Interface edits in a minibinder against a bacterial DUF3037 domain-containing protein

Target sequence: MCLAPPTASYSYAIIRLVPCVTRGEFVNVGVILFARTSGFLETRIEVDRDRVRALAPDLDLDLVERHLRNLQAISAGAPDAGPVATLPPSERFHWLTAPRSTVIQPSPVHVGLTDDPAAALEHLMDVYVRRRRCVAPGAGADVR

Starting binder, 91 residues: GREERIRRAIKMTVDYAKKVLGRIPTKKEVKQILDKALIYEDAKKELFKVIDASDTSEEALENMLDASFRKNGVRSFFFFYEAIEEVKKAQ

Co-folded model of the target and the binder:
């Protein structure tokens, strides 16, 4: 290949379930990633029901997952996902990652570089959402 | 600024509720929408009081949304969109 894909910045946030705000405990359930130059905006969701039930046995997980799917639809700009979905991708990212005091909350926004936003998103899902144990190297980085 | 964003979010959410339900929601339906929103239960308790204190059902929806957006952040309004869909599905 004569031209390598350009490396560009991306922004991301972790999507968290925070069932009880006063305890400060949460489970990571997804990642939203925005890459401005390509216009890439996607939220991926993966709920480990056993982990969530251990933290919050009374939480209605079916309802939670339907709300999470709506956030995915907003990220994708789906025409039937309400008025935020009609906004440009950068504005949708801003709305979806703004701080809020609700059961589904975003982490702070972080930045990175990638030549493949979809692969970066998949990697972040592996690291922050799917990982079952902390492994070397970086063993302490995901514990926070 | 912030006041304008709140007013706009209220209008968009009320319009969405009318579109999905085909009419202005009743007070019972406003309570069902609140029940299905993923906001904290302590916040819901105060919002149910706002619904009960309102004169009309449209006013109940508007006042509940206004109070919720001020407490939870205006950017929580899209949780009400899924809540509205949940109420429609239950009918």
């Amino acid at each position: 290949m004569c031209l390598a894909p350009p490396t560009a910045s991306y922004s991301y946030a972790i999507i968290r379930l925070v069932p009880c705000v006063t305890r400060g405990e949460f489970v990571n359930v997804g990642v939203i990633l925005f890459a401005r130059t390509s216009g890439f905006l996607e939220t991926r969701i993966e709920v480990d029901r056993d982990r969530v039930r251990a933290l919050a046995p009374d939480l209605d997980l079916d309802l939670v997952e339907r709300h999470l799917r709506n956030l995915q639809a907003i990220s994708a700009g789906a025409p039937d996902a309400g008025p935020v979905a009609t906004l440009p991708p950068s504005e949708r990212f801003h709305w979806l990652t703004a701080p809020r005091s609700t059961v589904i909350q975003p982490s702070p926004v972080h930045v990175g570089l990638t030549d493949d936003p979809a692969a970066a998103l998949e990697h972040l899902m592996d690291v922050y959402v799917r990982r079952r144990r902390c492994v070397a190297p970086g063993a302490g980085a995901d514990v926070r | 600024g912030r006041e304008e964003r709140i007013r706009r979010a209220i209008k968009m959410t009320v319009d969405y509720a009318k579109k999905v339900l085909g009419r202005i929601p009743t007070k019972k339906e406003v309570k069902q929408i609140l029940d299905k929103a993923l906001i904290y239960e302590d916040a819901k308790k105060e919002l149910f009081k706002v619904i009960d204190a309102s004169d009309t059902s449209e006013e109940a929806l508007e006042n509940m949304l206004d109070a919720s957006f001020r407490k939870n952040g205006v950017r929580s309004f899209f949780f009400f969109y899924e809540a509205i869909e949940e109420v429609k599905k239950a009918q």

The site on the target combined a largely hydrophobic patch (L71, P83, V84, W95, L96), a more polar helical face (R66, H67, N70) beside L63, and a loop and strand running from A98 to Q105. The binder met it mainly with helix 5 and the loop carrying L38 and Y40. All structures and effects described here were computed from models of the interface, and none was measured.

1. F77Y/E82D was disfavored by the calculation relative to the start. In binder helix 5, F77 had rested on target V84 and W95, and E82 on R66, H67 and N70. The mutant could not be placed reliably, so neither the added hydroxyl nor the shorter acid could be singled out.

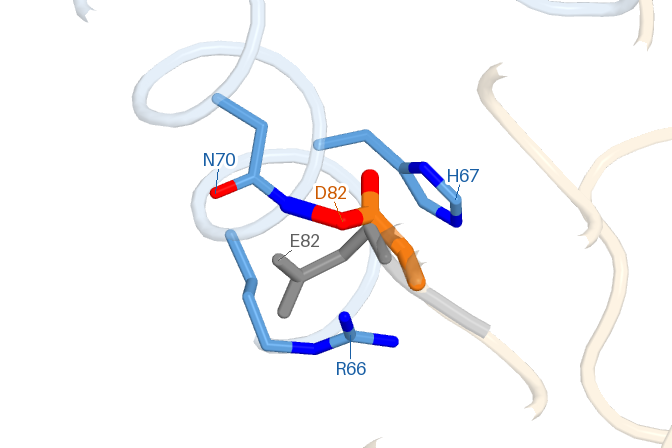
E82D beside target R66, H67 and N70, with the old side chain gray, the new one orange and target residues blue. These views use one predicted model apiece and draw its polar contacts as dashes; some don't hold up in repeat predictions, and the text doesn't count them.

2. L38F/F77Y was predicted to be severely damaging. Binder L38 had nestled among target L63, V64, H67 and I104 while making a backbone hydrogen bond to V103. A phenyl ring may have been too bulky there, but the new pose was uncertain and F77Y could have contributed.

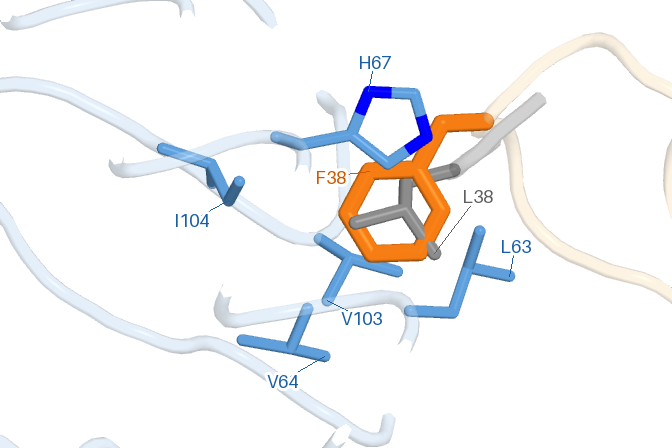
L38F among target L63, V64, H67, V103 and I104.

3. Y40A/E82D was expected to reduce affinity, so the start remained the current lead. Binder Y40 had lain against target V21 and S101 to V103, hydrogen bonding to Q105 and the backbones of V18 and T102. Alanine lacks both the ring and the hydroxyl, although with no dependable pose and a second edit its share of the loss was unclear.

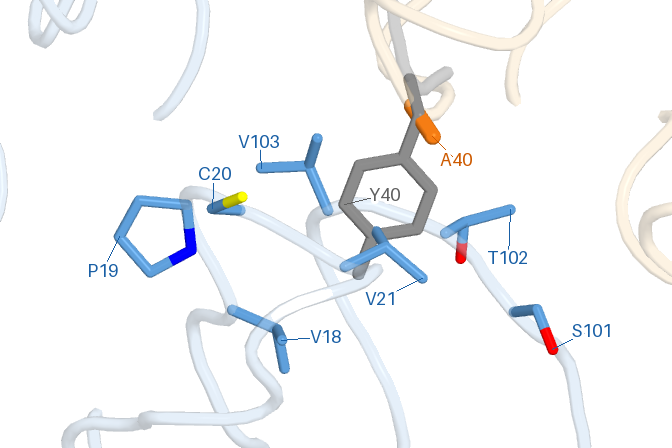
Y40A with target V18, V21, S101, T102 and V103.

4. E82T was strongly favored by the calculation and became the current lead. The binder's glutamate had stretched along target R66, H67 and N70, whereas threonine sat against H67 and hydrogen bonded to N70. A short, neutral polar group probably suited this spot because it could form that bond without the cost of partly burying a charge.

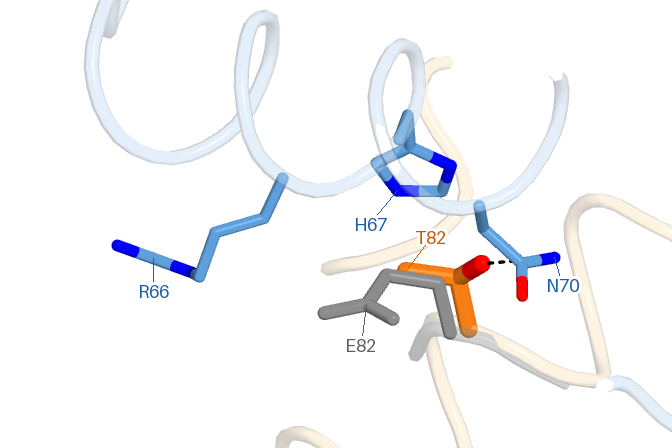
E82T next to target R66, H67 and N70.

5. K36I/K89W was expected to reduce affinity sharply. K36, in binder helix 2, had touched target L63 and made a backbone hydrogen bond to H67, while K89 in helix 5 lay near the like charge of target R66. Any relief of that repulsion was apparently outweighed, but no trustworthy pose emerged to show how.

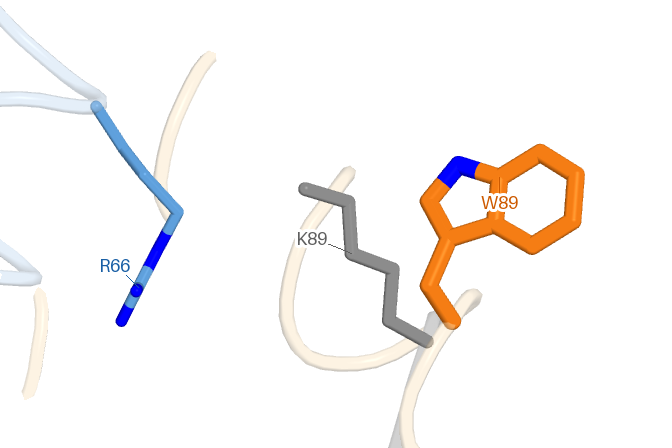
K89W near target R66, with the mutant laid onto the earlier design's pose.

6. E85Q was predicted to be tolerated, without a gain, and was not kept. This helix 5 glutamate had only grazed target D80, and glutamine brushed N70, D80 and A81, while binder Y16 picked up target G82. Charge seemed to matter little at so peripheral a position.

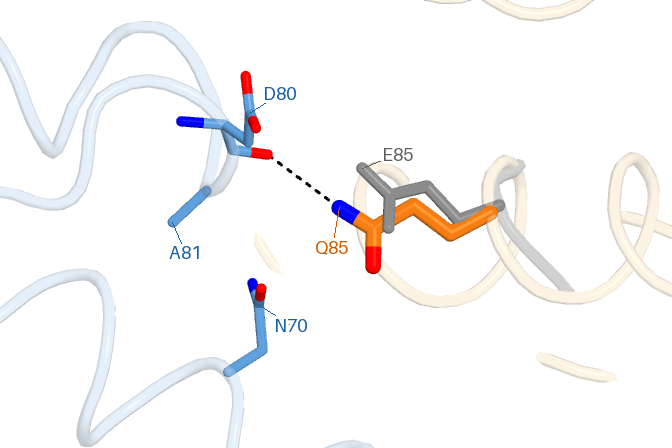
E85Q with target N70, D80 and A81.

7. T82N left the prediction essentially unchanged, and threonine stayed. The binder's asparagine contacted target H67 and N70, with its hydrogen bond going to H67 instead of N70. That supported a preference for a compact, uncharged polar residue, with either bonding partner serving.

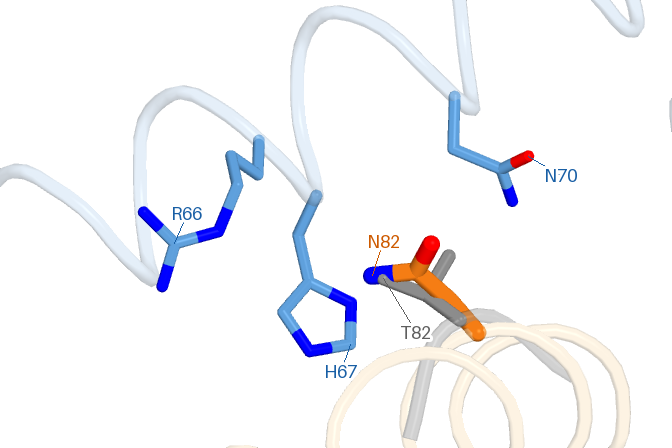
T82N beside target R66, H67 and N70.

8. R75A/K89R was predicted to be highly advantageous and became the current lead. R75 in binder helix 5 had hydrogen bonded to target H94 and leaned on H94, W95 and A98, and alanine retained only A98. However, binder F78 now reached target V84 and W95, and binder F79 reached L71. R89 still faced the positive target R66. Removing the long arginine at 75 may have let the helix settle into the hydrophobic patch, though neither edit was tested alone.

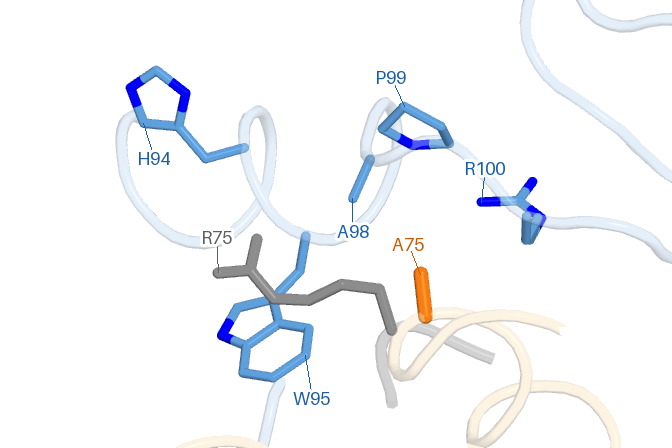
R75A with target H94, W95, A98 and R100.

9. R5P made no appreciable difference to the calculation and was set aside. In binder helix 1, arginine had lain against target W95, while proline had no lasting contact. That interaction appeared dispensable, although proline is generally a risky choice in a helix.

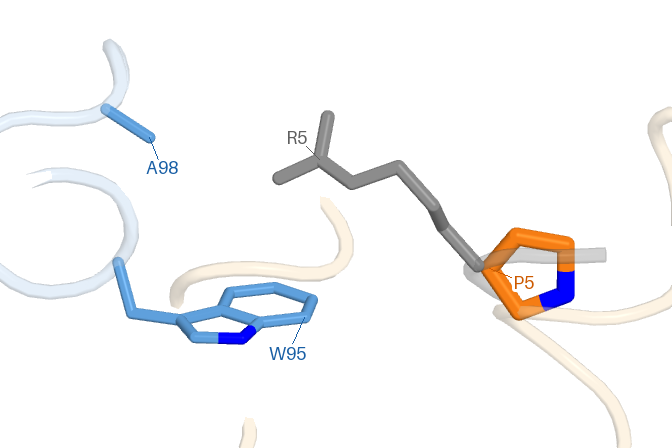
R5P near target W95 and A98.

10. F78L was expected to enhance affinity and was carried forward. The helix 5 phenylalanine had contacted target L71, I74, V84, W95 and L96. Leucine kept L71, V84 and L96, and binder A75 gained target W95. The smaller side chain presumably fitted the hydrophobic patch more comfortably, despite touching less of it.

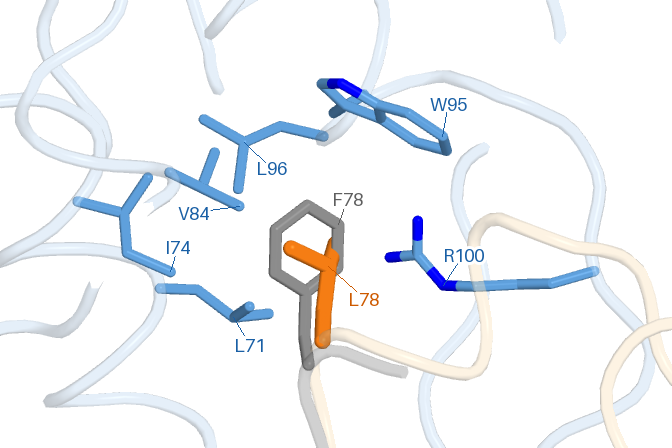
F78L among target L71, I74, V84, W95 and L96.

11. I39L came out neutral in the prediction and was not adopted. In the binder loop, isoleucine had skimmed target T102, and leucine met it more fully. Extra hydrocarbon against this small polar residue seemed to offer little.

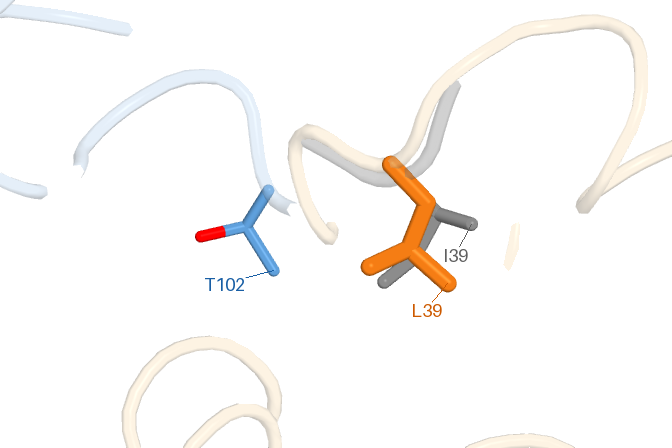
I39L beside target T102.

12. A37H/E86Q was heavily disfavored by the calculation. E86 in binder helix 5 had contacted target L63 and formed a salt bridge with R66, but glutamine held no steady contact. In the binder loop, A37 had just reached target H67, and histidine only brushed L63 and H67. Binder K36, Y40 and R5 also lost their packing on target L63, S101 and W95, respectively. A disturbed loop, the missing salt bridge or both could have been responsible.

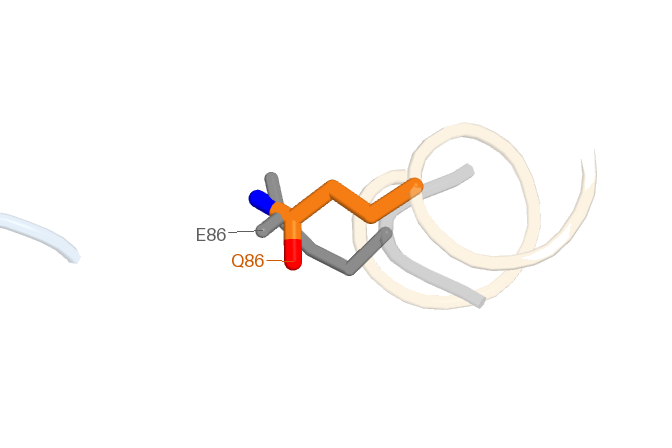
E86Q with the old binder laid onto the new pose and no target residue close enough to draw.

13. F77A/Y81F was favored by the calculation and became the current lead. In binder helix 5, alanine at 77 kept target W95 but gave up V84, while phenylalanine at 81 added V84 to the existing P83 contact. Target W95 now met binder M12 and L78 in place of R5 and A75. Trimming one ring and making the other less polar may have allowed better hydrophobic packing, but the credit belonged to the pair.

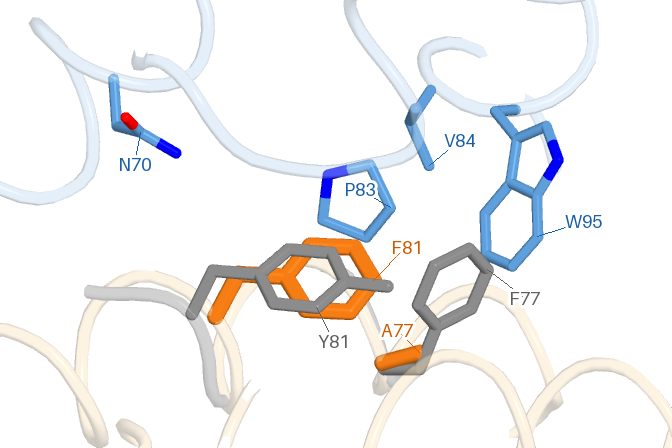
Y81F and F77A with target N70, P83, V84 and W95.

14. R23K/F79D was predicted to be tolerated, with no advantage to carry forward. Binder loop position 23 had no stable target contact with either residue. F79 in helix 5 had touched target H67, L71, R100, T102 and I104, whereas aspartate formed a salt bridge with R100 and a hydrogen bond to T102. Binder A75 also gained a backbone hydrogen bond to target R100. These polar interactions plausibly compensated for the lost aromatic packing.

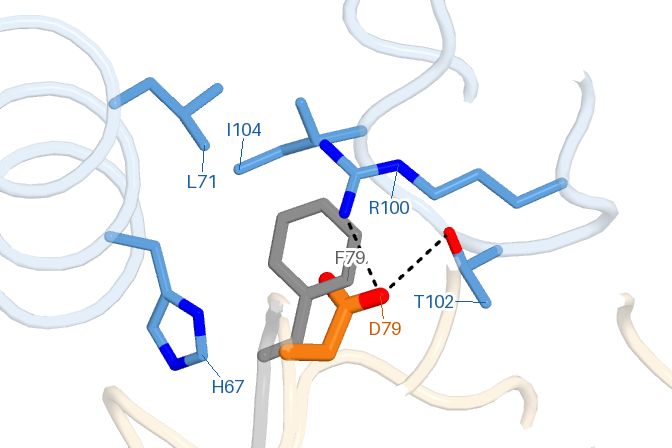
F79D among target H67, L71, R100, T102 and I104.

15. A83S was expected to leave affinity about where it was, and alanine stayed. Both residues made only glancing contact with target H67 from binder helix 5, and the added hydroxyl found no bonding partner on the target.

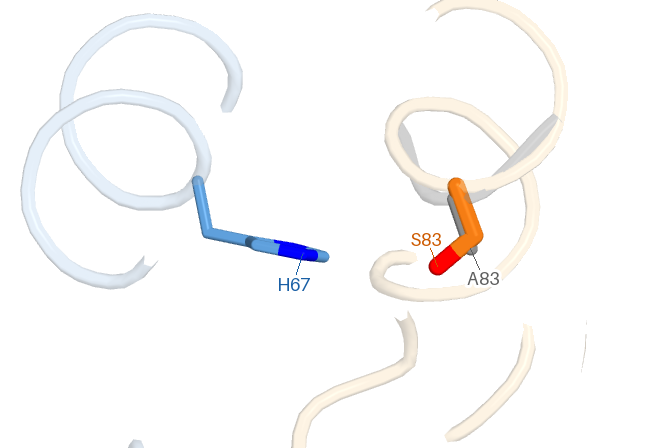
A83S near target H67.

16. E86I was neither favored nor disfavored by the calculation and was not kept. Isoleucine still lay against target R66 but lost the salt bridge and the L63 contact, while binder T82 gained packing on target R66 and N70. The salt bridge therefore looked replaceable, at least by a hydrophobic side chain that stayed in touch with the arginine.

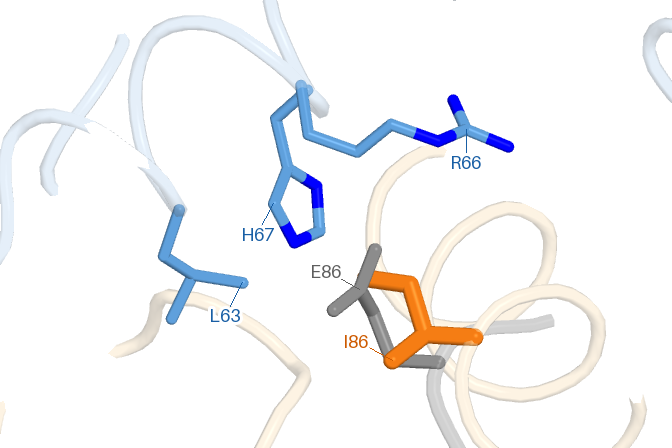
E86I with target L63, R66 and H67.

17. F79V/E86L was computed to be on a par with the current lead, which stayed. Binder V79 retained only target T102, and L86 only R66. Binder K36, V74 and L78 also lost packing on target L63, W95 and L71, respectively. The contacts did not explain why these losses cost so little.

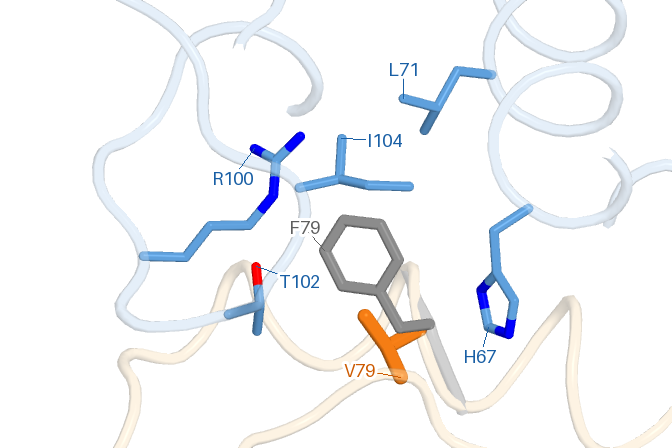
F79V among target H67, L71, R100, T102 and I104.

18. L38V was predicted to be tolerated but brought no improvement, so leucine remained. The binder's valine gave up packing on target L63 and V103, yet kept V64, H67, I104 and the backbone hydrogen bond to V103. A smaller aliphatic residue apparently sufficed to hold the loop against the target.

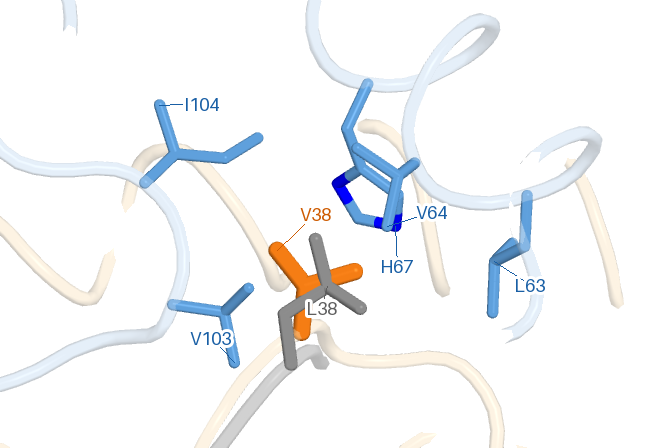
L38V among target L63, V64, H67, V103 and I104.

19. M12F/A37F was expected to reduce affinity greatly. In binder helix 1, F12 touched target P83 and W95 just as methionine had. In the loop, F37 grazed target T102 instead of H67. Binder K36 lost both its contact with target L63 and its backbone hydrogen bond to H67, and binder Y40 lost target S101. The resemblance to the A37H mutant suggested that bulk at 37 displaced the loop, although neither mutant isolated that position.

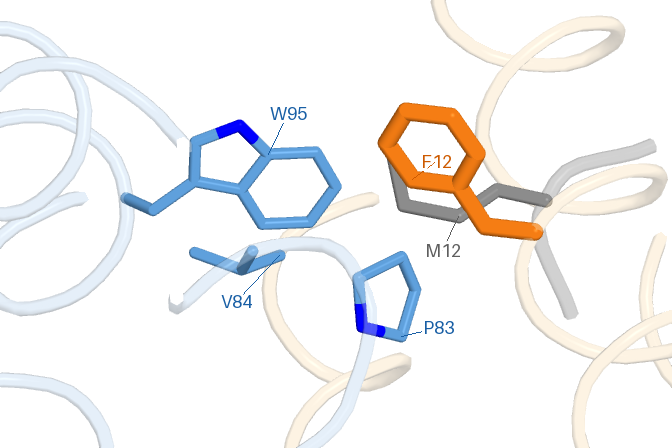
M12F beside target P83, V84 and W95.

The best design overall was mutant 13, carrying R75A/F77A/F78L/Y81F/T82 from E82T/K89R relative to the start. The calculation favored it by a wide margin over the starting binder, and its interface was modelled with confidence.

Final sequence: GREERIRRAIKMTVDYAKKVLGRIPTKKEVKQILDKALIYEDAKKELFKVIDASDTSEEALENMLDASFRKNGVASALFFFTAIEEVKRAQ

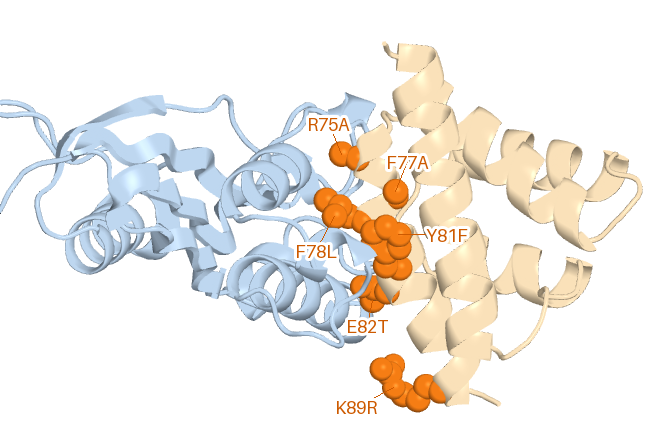
The whole final complex, with the target pale blue, the binder pale orange and side chains that differ from the start as orange spheres.

Against this target, the predictions favored a binder whose helix 5 presented a compact hydrophobic face to the patch around target V84 and W95. That meant leucine at 78, alanines at 75 and 77, and phenylalanine at 81, with the last three supported only by paired edits. Binder position 82 did best with a short, neutral hydrogen bonding residue, threonine or asparagine, facing target H67 and N70. The other anchor was the binder's 36 to 40 segment, with K36 against target L63 and H67, leucine or valine at 38 pairing its backbone with target V103, and Y40 supplying both packing and hydrogen bonds.

Binder positions 79 and 86 were more permissive, accepting acidic or hydrophobic side chains. The predictions argued against an acid at 82 and, on the evidence of paired edits alone, against large residues at 37, an aromatic ring at 38, removal of the Y40 ring, tyrosine at 77 and the K36I/K89W combination.